# Side-chain swaps in a nanobody against a Calx-beta domain-containing protein

The target is a Calx-beta domain-containing protein from Flavobacteriaceae, possibly a single domain of it: MRKTYRYRDLDFPVDDATEVKLTVEFLSDGGIAETLIYRSIGNNPKISDSGTELIGTGAELRGKITICITEATNSNLNEDEIRVRYLLNDTLMVEHHNLKSEEINPTIILFLKFPMP

The starting binder is a 118-residue nanobody: QVQLVEYGGGSVQAGGYLRLSCVASGSNFSNNIMGWYRQAPGKERELVASIFDDGETDYADSVKGRFTISRDNAKNTVYLQMNSLKPEDTAVYYCAAFVPRDFPRIYWGQGTQVTVSS

Modelled complex:
């Protein structure tokens, strides 16, 4: 059974003009991760393993739905977990980890909101 | 591979009501994350409502309190109840499915027109 890990109530207060960058840090040496960023405006960026994408300004993101979905695995026999970190403008939002014995192919979903400061 | 077909679009006067449905085929619907997008003429596509496999929902502020997304897994169908419609809601409405571990991870319907006149 495939397990999905959901992180809700992730508020990142931000001014209208400020650019917002999402950074994914995939911390498993023998693994693969793909992250898709669902947003209302523009392209839906994809991040392979680790990377950073500009996802919009506070004004573009506010009041709209932004969802970050990662599908990961870790085939390294010397590691027993899957670890992924998510940052917005260098602020740590989520530090996800799960044991491979619980789920070797997790889906990780973040619900991001961008209120006024 | 997933196919999505939208139904229920039409023309109504401001303050009116419409219910959209989207019938899915080709995957295990109960695992999907479903959404409704809309695109007004000359504007970018906007995600207005989403419903997750566990039944949790999210809405854009522009429709919160007026629109309700729901799903019926037995019928492979997602619905959008649109109340208190405004001329600004005029758009083509698209059903979308995120299908875990299926490439491409997002499938789109062909759209249904909603027109709200003053």
């Amino acid at each position: 059974m495939r397990k999905t890990y959901r992180y809700r109530d992730l508020d990142f207060p931000v001014d209208d003009a400020t650019e917002v960058k999402l950074t994914v840090e995939f911390l498993s040496d023998g693994g693969i991760a793909e992250t898709l960023i669902y947003r209302s405006i523009g392209n839906n960026p994809k991040i392979s393993d680790s990377g950073t994408e500009l996802i919009g300004t506070g004004a573009e993101l506010r009041g709209k739905i932004t969802i970050c979905i990662t599908e990961a695995t870790n085939s390294n026999l010397n590691e027993d977990e899957i670890r992924v970190r998510y940052l917005l403008n260098d602020t740590l939002m989520v530090e996800h980890h799960n044991l491979k014995s619980e789920e070797i192919n997790p889906t990780i979903i973040l619900f991001l909101k961008f209120p006024m400061p | 591979q997933v196919q999505l077909v939208e139904y229920g679009g039409g023309s109504v006067q401001a303050g009116g009501y419409l219910r959209l449905s989207c019938v899915a085929s080709g995957s295990n619907f109960s695992n999907n994350i479903m959404g409704w997008y809309r695109q007004a003429p000359g504007k970018e596509r906007e995600l207005v409502a989403s419903i997750f496999d566990d039944g949790e929902t999210d809405y854009a502020d522009s429709v919160k309190g007026r629109f309700t997304i729901s799903r019926d897994n037995a019928k492979n169908t997602v619905y959008l109840q649109m109340n208190s419609l405004k001329p600004e809601d005029t758009a083509v409405y698209y059903c979308a499915a995120f299908v875990p571990r299926d490439f491409p991870r997002i499938y789109w319907g062909q759209g249904t027109q909603v027109t709200v006149s003053s």

The target site is mostly strands, where hydrophobic Leu36, Tyr38, Ile67, Ile69, Ile109 and Phe111 are joined by charged Arg6 and Glu71. Loops add Arg8, Ser40 and Ile65. The nanobody meets this surface mainly through its CDR2 and CDR3 loops and its framework.

All structures and binding effects described here come from prediction, and none has been measured. Numbering is sequential along each chain, with no antibody scheme, and residues are the binder's unless marked as the target's. Each candidate is built on and compared with the template, the best design so far.

## Trp58 and Trp106

What happens with tryptophan in place of both Asp58 and Ile106?

The calculation strongly disfavors the pair. In the template, CDR2's Asp58 forms a salt bridge with target Lys113, and CDR3's Ile106 rests on target Leu36 and Tyr38. The candidate has no reliable pose. Crowding is plausible, but neither swap can be singled out.

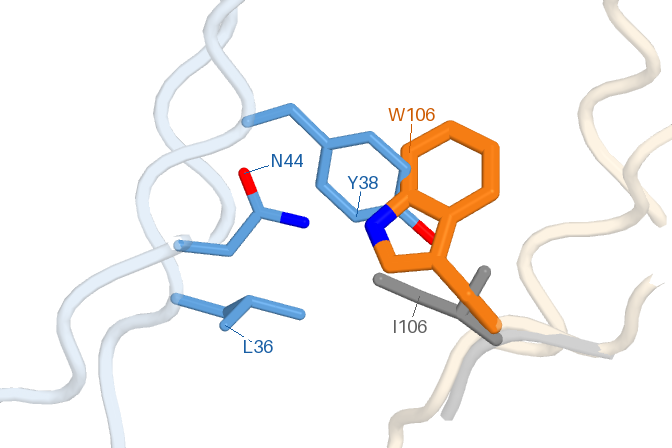
Tryptophan in place of Ile106, overlaid on the earlier pose near target Leu36, Tyr38 and Asn44, with the old side chain gray, the new one orange and target residues blue. In every panel, a dashed line is a polar contact in that particular model; the text follows the consensus of the predictions, so the two can differ.

## Ala52 and Tyr54

How does CDR2 take alanine in place of Phe52 and tyrosine in place of Asp54?

Predicted binding is severely impaired, and no dependable pose emerges. Phe52 covers target Ile67, Ile109 and Phe111, while Asp54 pairs with target Arg6 and Arg8. Giving up hydrophobic cover and a complementary charge together probably costs too much.

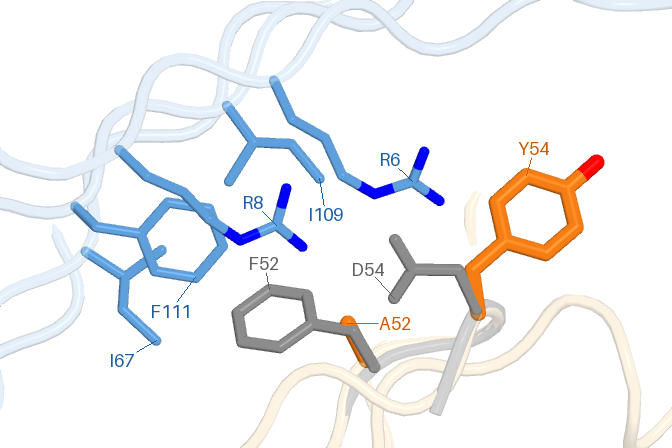
Ala52 and Tyr54, overlaid on the earlier pose beside target Arg6, Arg8, Ile67, Ile109 and Phe111.

## Pro58

What does proline in place of Asp58 do?

The modelled interaction gets stronger, and this candidate becomes the template. Position 58 trades its salt bridge with target Lys113 for packing against target Ile65. Ser50 gains a hydrogen bond to target Tyr38 and Glu56 settles against target Phe111, though Arg101 eases off target Arg2. A compact nonpolar ring seems to suit this hydrophobic edge better than a charge does.

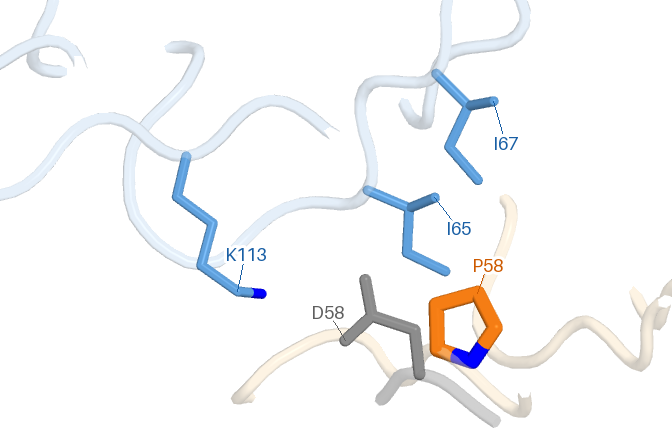
Proline in place of Asp58, with target Ile65, Ile67 and Lys113.

## Ser31 and Trp52

How does serine in place of Asn31 fare alongside tryptophan in place of Phe52?

This candidate underperforms in silico. Position 31, in CDR1, makes no lasting target contact either way. Trp52 keeps the phenylalanine's partners and adds target Ile69, but Ser50 loses its hydrogen bond to target Tyr38. The larger ring may disturb its neighbors, although its effect is not isolated.

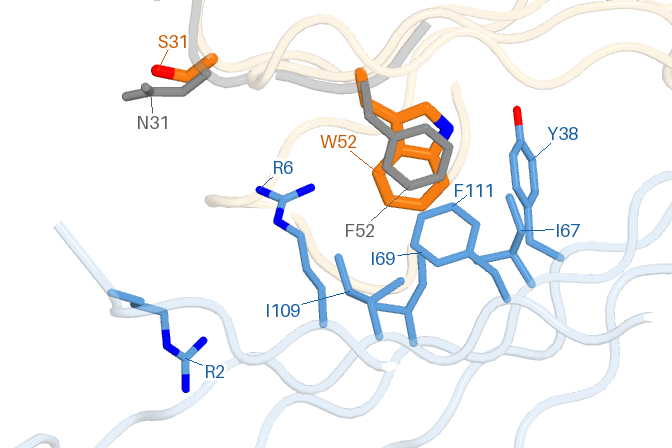
Ser31 and Trp52, with target residues including Tyr38, Ile67, Ile69, Ile109 and Phe111.

## Arg50 and Val100

What follows from arginine in place of Ser50 and valine in place of Pro100?

The modelled interaction gets much weaker, with no trustworthy pose. CDR2's Ser50 donates or accepts a hydrogen bond with target Tyr38, whereas CDR3's Pro100 only grazes target Glu71. Arginine may not fit in the serine's space, and losing proline may loosen the loop.

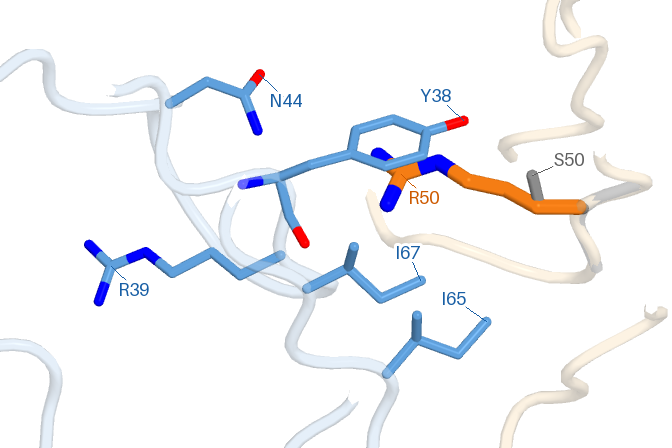
Arginine in place of Ser50, overlaid on the earlier pose near target Tyr38, Arg39, Asn44, Ile65 and Ile67.

## Tyr54 and Leu103

What about tyrosine in place of Asp54 with leucine in place of Phe103?

The pair is predicted to impair binding. Tyr54 still packs against target Arg6 and hydrogen-bonds to it, but the salt bridges to target Arg6 and Arg8 vanish, as does Asp53's to target Arg6. In CDR3, Phe103 lies across target Glu34, Thr35, Leu36, Ile69 and Glu71, while leucine merely brushes target Leu36. Either loss could explain the decline.

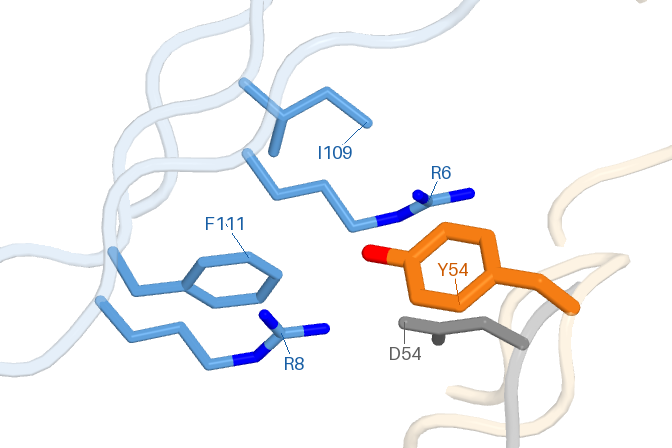
Tyrosine in place of Asp54, with target Arg6, Arg8, Ile109 and Phe111.

## His50 and Ser59

How does CDR2 respond to histidine in place of Ser50 and serine in place of Tyr59?

The calculation heavily disfavors this candidate and finds no convincing pose. Tyr59 has only a glancing contact with target Ile65, so suspicion falls on the serine that bonds to target Tyr38. Both arginine and histidine there accompany a lost pose, which suggests limited room, though neither is tested alone.

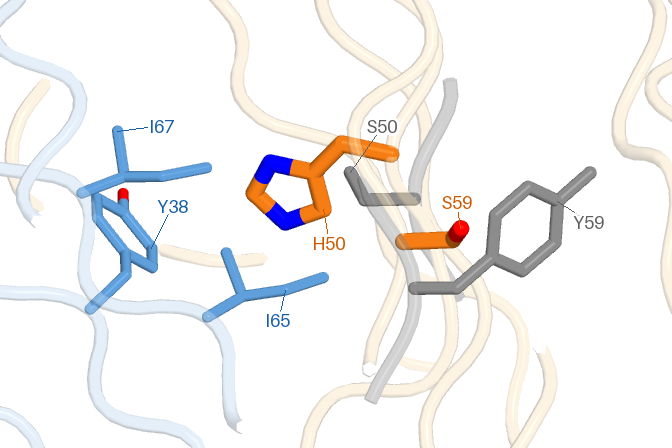
His50 and Ser59, with target Tyr38, Ile65 and Ile67.

## Phe101

What changes with phenylalanine in place of Arg101?

Predicted binding is essentially unchanged, so the template stays. This CDR3 arginine just skims the like-charged target Arg2. Phenylalanine packs against that residue and makes a backbone hydrogen bond to target Glu71, but framework Leu47 loses a backbone bond with target Ser40. Gain and loss may cancel.

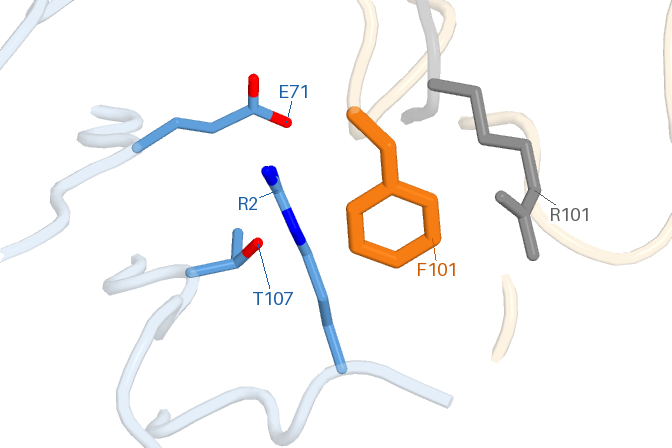
Phenylalanine in place of Arg101, with target Arg2, Glu71 and Thr107.

## Leu33 and Leu100

What comes of leucine in place of both Ile33 and Pro100?

The modelled interaction weakens. In CDR1, Leu33 keeps faint contacts with target Tyr38 and Ile69 but not Ile109. Leu100 gives up a light touch on target Glu71 to pack on target Ile69. Meanwhile, hydrogen bonds from Leu47 to target Ser40 and from Ser50 to target Tyr38 disappear, perhaps outweighing the new packing.

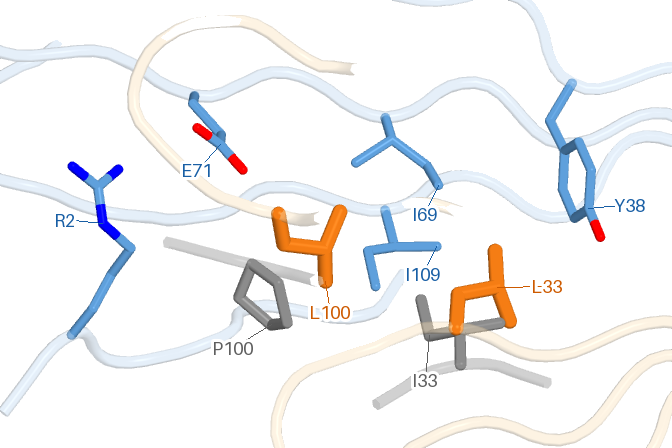
Leu33 and Leu100, with target Arg2, Tyr38, Ile69, Glu71 and Ile109.

## Trp103

What is the effect of tryptophan in place of Phe103?

The candidate performs about the same in silico and is not carried forward. Tryptophan covers target Glu34, Leu36, Ile69 and Glu71 much as phenylalanine does, dropping target Thr35, while Lys64 comes near the like-charged target Lys113. In this loop, the bigger ring apparently finds nothing extra to hold.

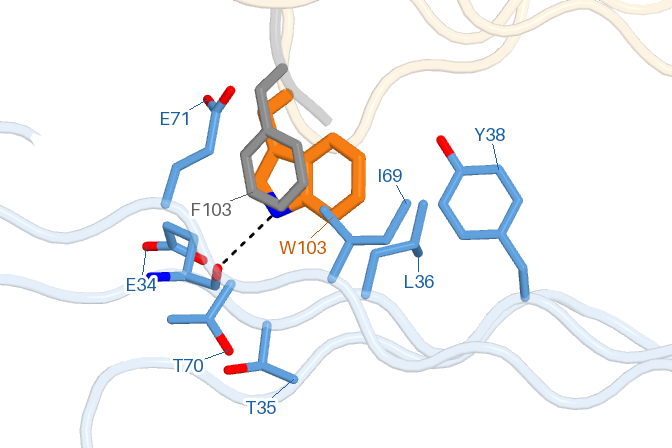
Tryptophan in place of Phe103, with target residues including Glu34, Thr35, Leu36, Ile69 and Glu71.

## Thr35 and Asp56

How do threonine in place of Gly35 and aspartate in place of Glu56 fare?

They are disfavored by the calculation. The shorter Asp56 keeps the salt bridge to target Arg8 but no longer packs on it or on target Phe111, which Pro58 now touches. CDR1's Thr35 loses the glycine's slight contact with target Tyr38. The Leu47 backbone bond to target Ser40 and the Ser50 bond to target Tyr38 also go, so retaining the charge seems insufficient.

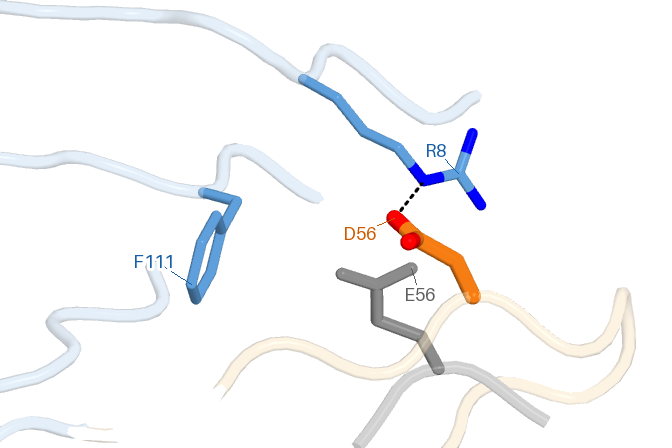
Aspartate in place of Glu56, with target Arg8 and Phe111.

## Phe58 and Leu101

What happens with phenylalanine in place of Pro58 and leucine in place of Arg101?

The pair is predicted to impair binding sharply. Phe58 reaches beyond target Ile65 to Phe111, and Leu101 makes the same contacts as Phe101. However, Leu47 loses its packing on target Tyr38 and its backbone bonds with target Ser40. Since position 101 tolerates a hydrophobic swap, position 58 is the likelier cause.

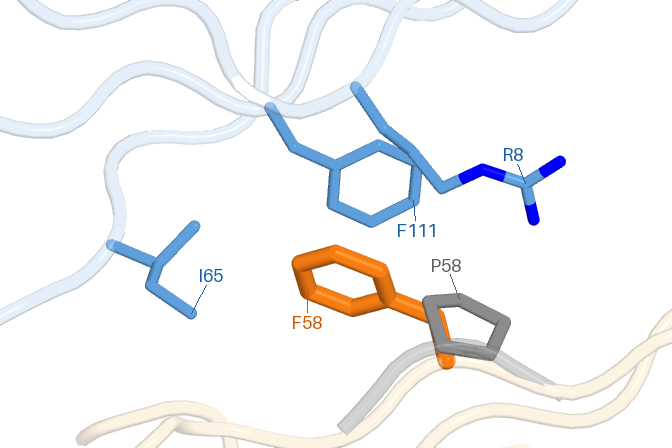
Phenylalanine in place of Pro58 near target Arg8, Ile65 and Phe111, with the old binder overlaid on the new pose.

## Tyr32 and Ile58

What about tyrosine in place of Asn32 with isoleucine in place of Pro58?

The candidate underperforms in silico, and its pose shifts. Neither residue at CDR1 position 32 holds a steady contact. Ile58 leaves target Ile65 for target Arg8 and Phe111, and Glu56 and Asp61 gain salt bridges to target Arg6 and Lys113, respectively. These apparently fail to repay the framework's losses: Glu44 releases target Gly42, and Leu47 loses contacts with target Tyr38 and Ser40.

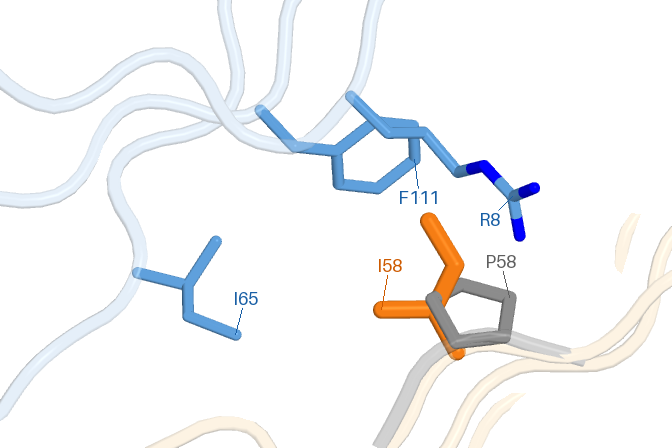
Isoleucine in place of Pro58 near target Arg8, Ile65 and Phe111, with the old binder overlaid on the new pose.

## Leu50 and Leu58

What does leucine in place of both Ser50 and Pro58 do?

The modelled interaction gets weaker, again in a shifted pose. Leu50 cannot hydrogen-bond to target Tyr38 and only grazes target Ile67 and Phe111. Leu58 packs on target Ile65 and Phe111, but framework contacts with target Tyr38, Ser40 and Gly42 are lost. The extra bulk may be reseating the nanobody.

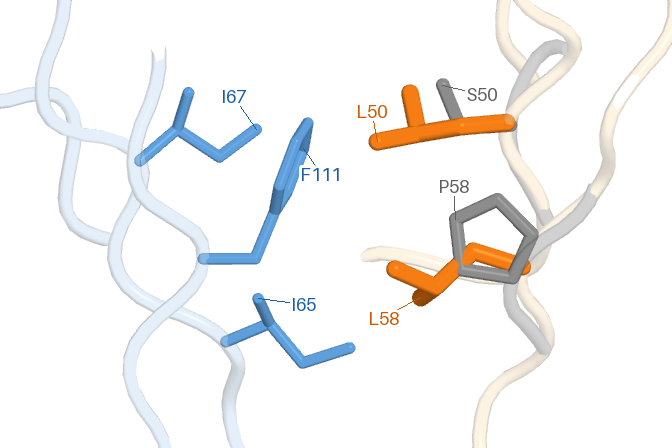
Leu50 and Leu58 near target Ile65, Ile67 and Phe111, with the old binder overlaid on the new pose.

## Leu58

How does leucine in place of Pro58 fare alone?

The calculation strongly disfavors it. Leucine adds target Phe111 to the Ile65 contact, but the pose moves and Leu47 loses its grip on target Tyr38 and Ser40. This isolates position 58, where proline's compact shape appears to matter more than hydrophobicity. The contacts do not explain why adding Leu50 softens the decline.

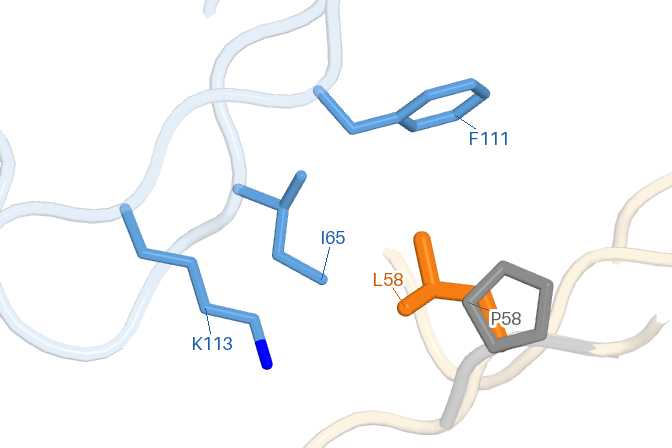
Leucine in place of Pro58 near target Ile65, Phe111 and Lys113, with the old binder overlaid on the new pose.

## Trp103 and Gly104

What results from tryptophan in place of Phe103 with glycine in place of Pro104?

The pair is predicted to improve binding, and both swaps enter the template. Gly104 largely gives up proline's packing on target Leu36 and Lys46. Trp103 now lies against target Ile32, Glu34, Glu71 and Ala72, and both it and Arg101 make backbone hydrogen bonds to target Glu71. Ile33 also closes on target Tyr38. Tryptophan alone makes little difference, so glycine's flexibility probably lets the loop resettle, though glycine is not tested alone.

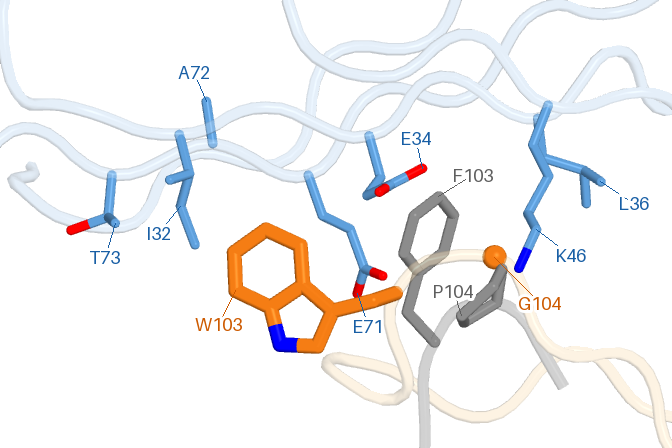
Trp103 and Gly104, with target residues including Ile32, Glu34, Leu36, Glu71 and Ala72.

## Leu98 and Ser102

How does CDR3 take leucine in place of Phe98 and serine in place of Asp102?

The candidate outperforms in silico and becomes the template. Phe98 contacts target Leu36, Ile69 and Glu71, whereas Leu98 sits against target Leu36 and Tyr38, which Ile106 no longer packs on. Asp102 only brushes target Glu71, but Ser102 makes a backbone hydrogen bond to it. Removing a negative charge near that glutamate may help, although the credit cannot be divided.

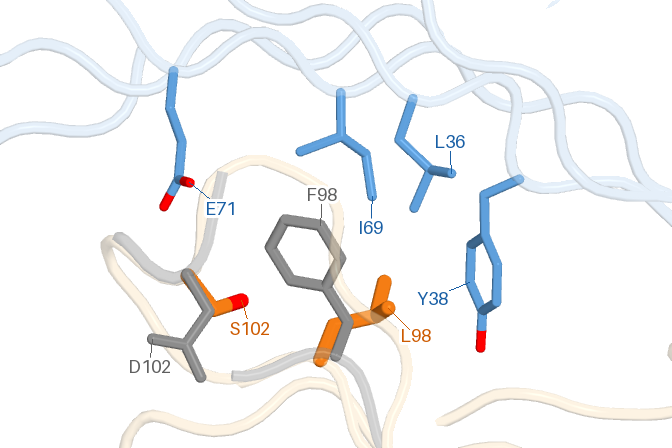
Leu98 and Ser102, with target Leu36, Tyr38, Ile69 and Glu71.

## Ile35 and His102

What follows from isoleucine in place of Gly35 and histidine in place of Ser102?

The modelled interaction becomes far weaker. Ile35 presses on target Tyr38, but Ile33 and Tyr37 lose their packing on that ring and Ser50 loses its hydrogen bond. His102 forfeits the backbone bond to target Glu71. As with threonine, a side chain at position 35 may disrupt the fit around the tyrosine, though both come with a second swap.

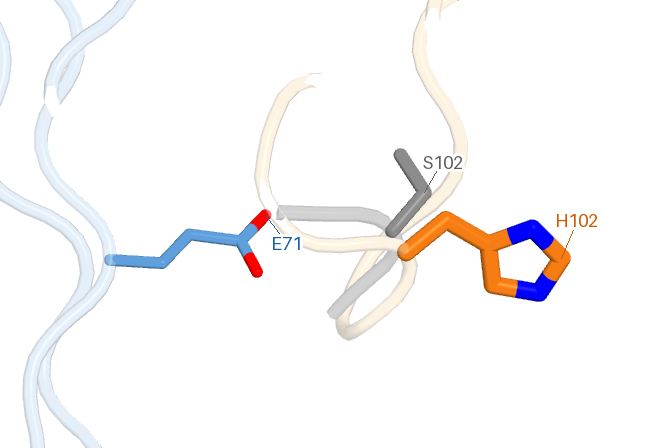
Histidine in place of Ser102, with target Glu71.

## The resulting design

The best design carries Pro58, Leu98, Ser102, Trp103 and Gly104. It far outperforms the starting nanobody in silico, and its interface is confidently predicted.

Its sequence is: QVQLVEYGGGSVQAGGYLRLSCVASGSNFSNNIMGWYRQAPGKERELVASIFDDGETPYADSVKGRFTISRDNAKNTVYLQMNSLKPEDTAVYYCAALVPRSWGRIYWGQGTQVTVSS

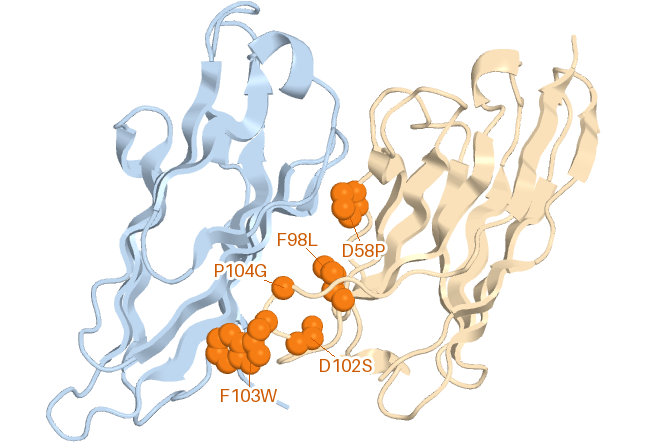
The final complex, with the target pale blue, the binder pale orange and the side chains that differ from the start as orange spheres.

## What this target wants from a binder

The predictions favor a close fit around target Tyr38, supplied by Ile33, Tyr37, Leu47, Phe52 and Leu98, with a small hydrogen-bonding serine at 50 and glycine at 35. Phe52 also covers target Ile67, Ile109 and Phe111. Acidic residues at 53, 54 and 56 suit target Arg6 and Arg8, with glutamate's length adding packing at 56.

At 58, they favor proline against target Ile65, which preserves the framework bonds from Leu47 to target Ser40 and from Glu44 to target Gly42. In CDR3, they favor a small, uncharged residue at 102 and tryptophan at 103 followed by glycine, with positions 101 to 103 making backbone hydrogen bonds to target Glu71. Position 101 accepts arginine or, where tested, phenylalanine.

The calculations argue against larger side chains at 35, 50 and 58 and against removing the acid at 54, although most of that evidence comes from paired swaps. Added packing is repeatedly disfavored when it comes at the cost of the contacts with target Tyr38 and Ser40.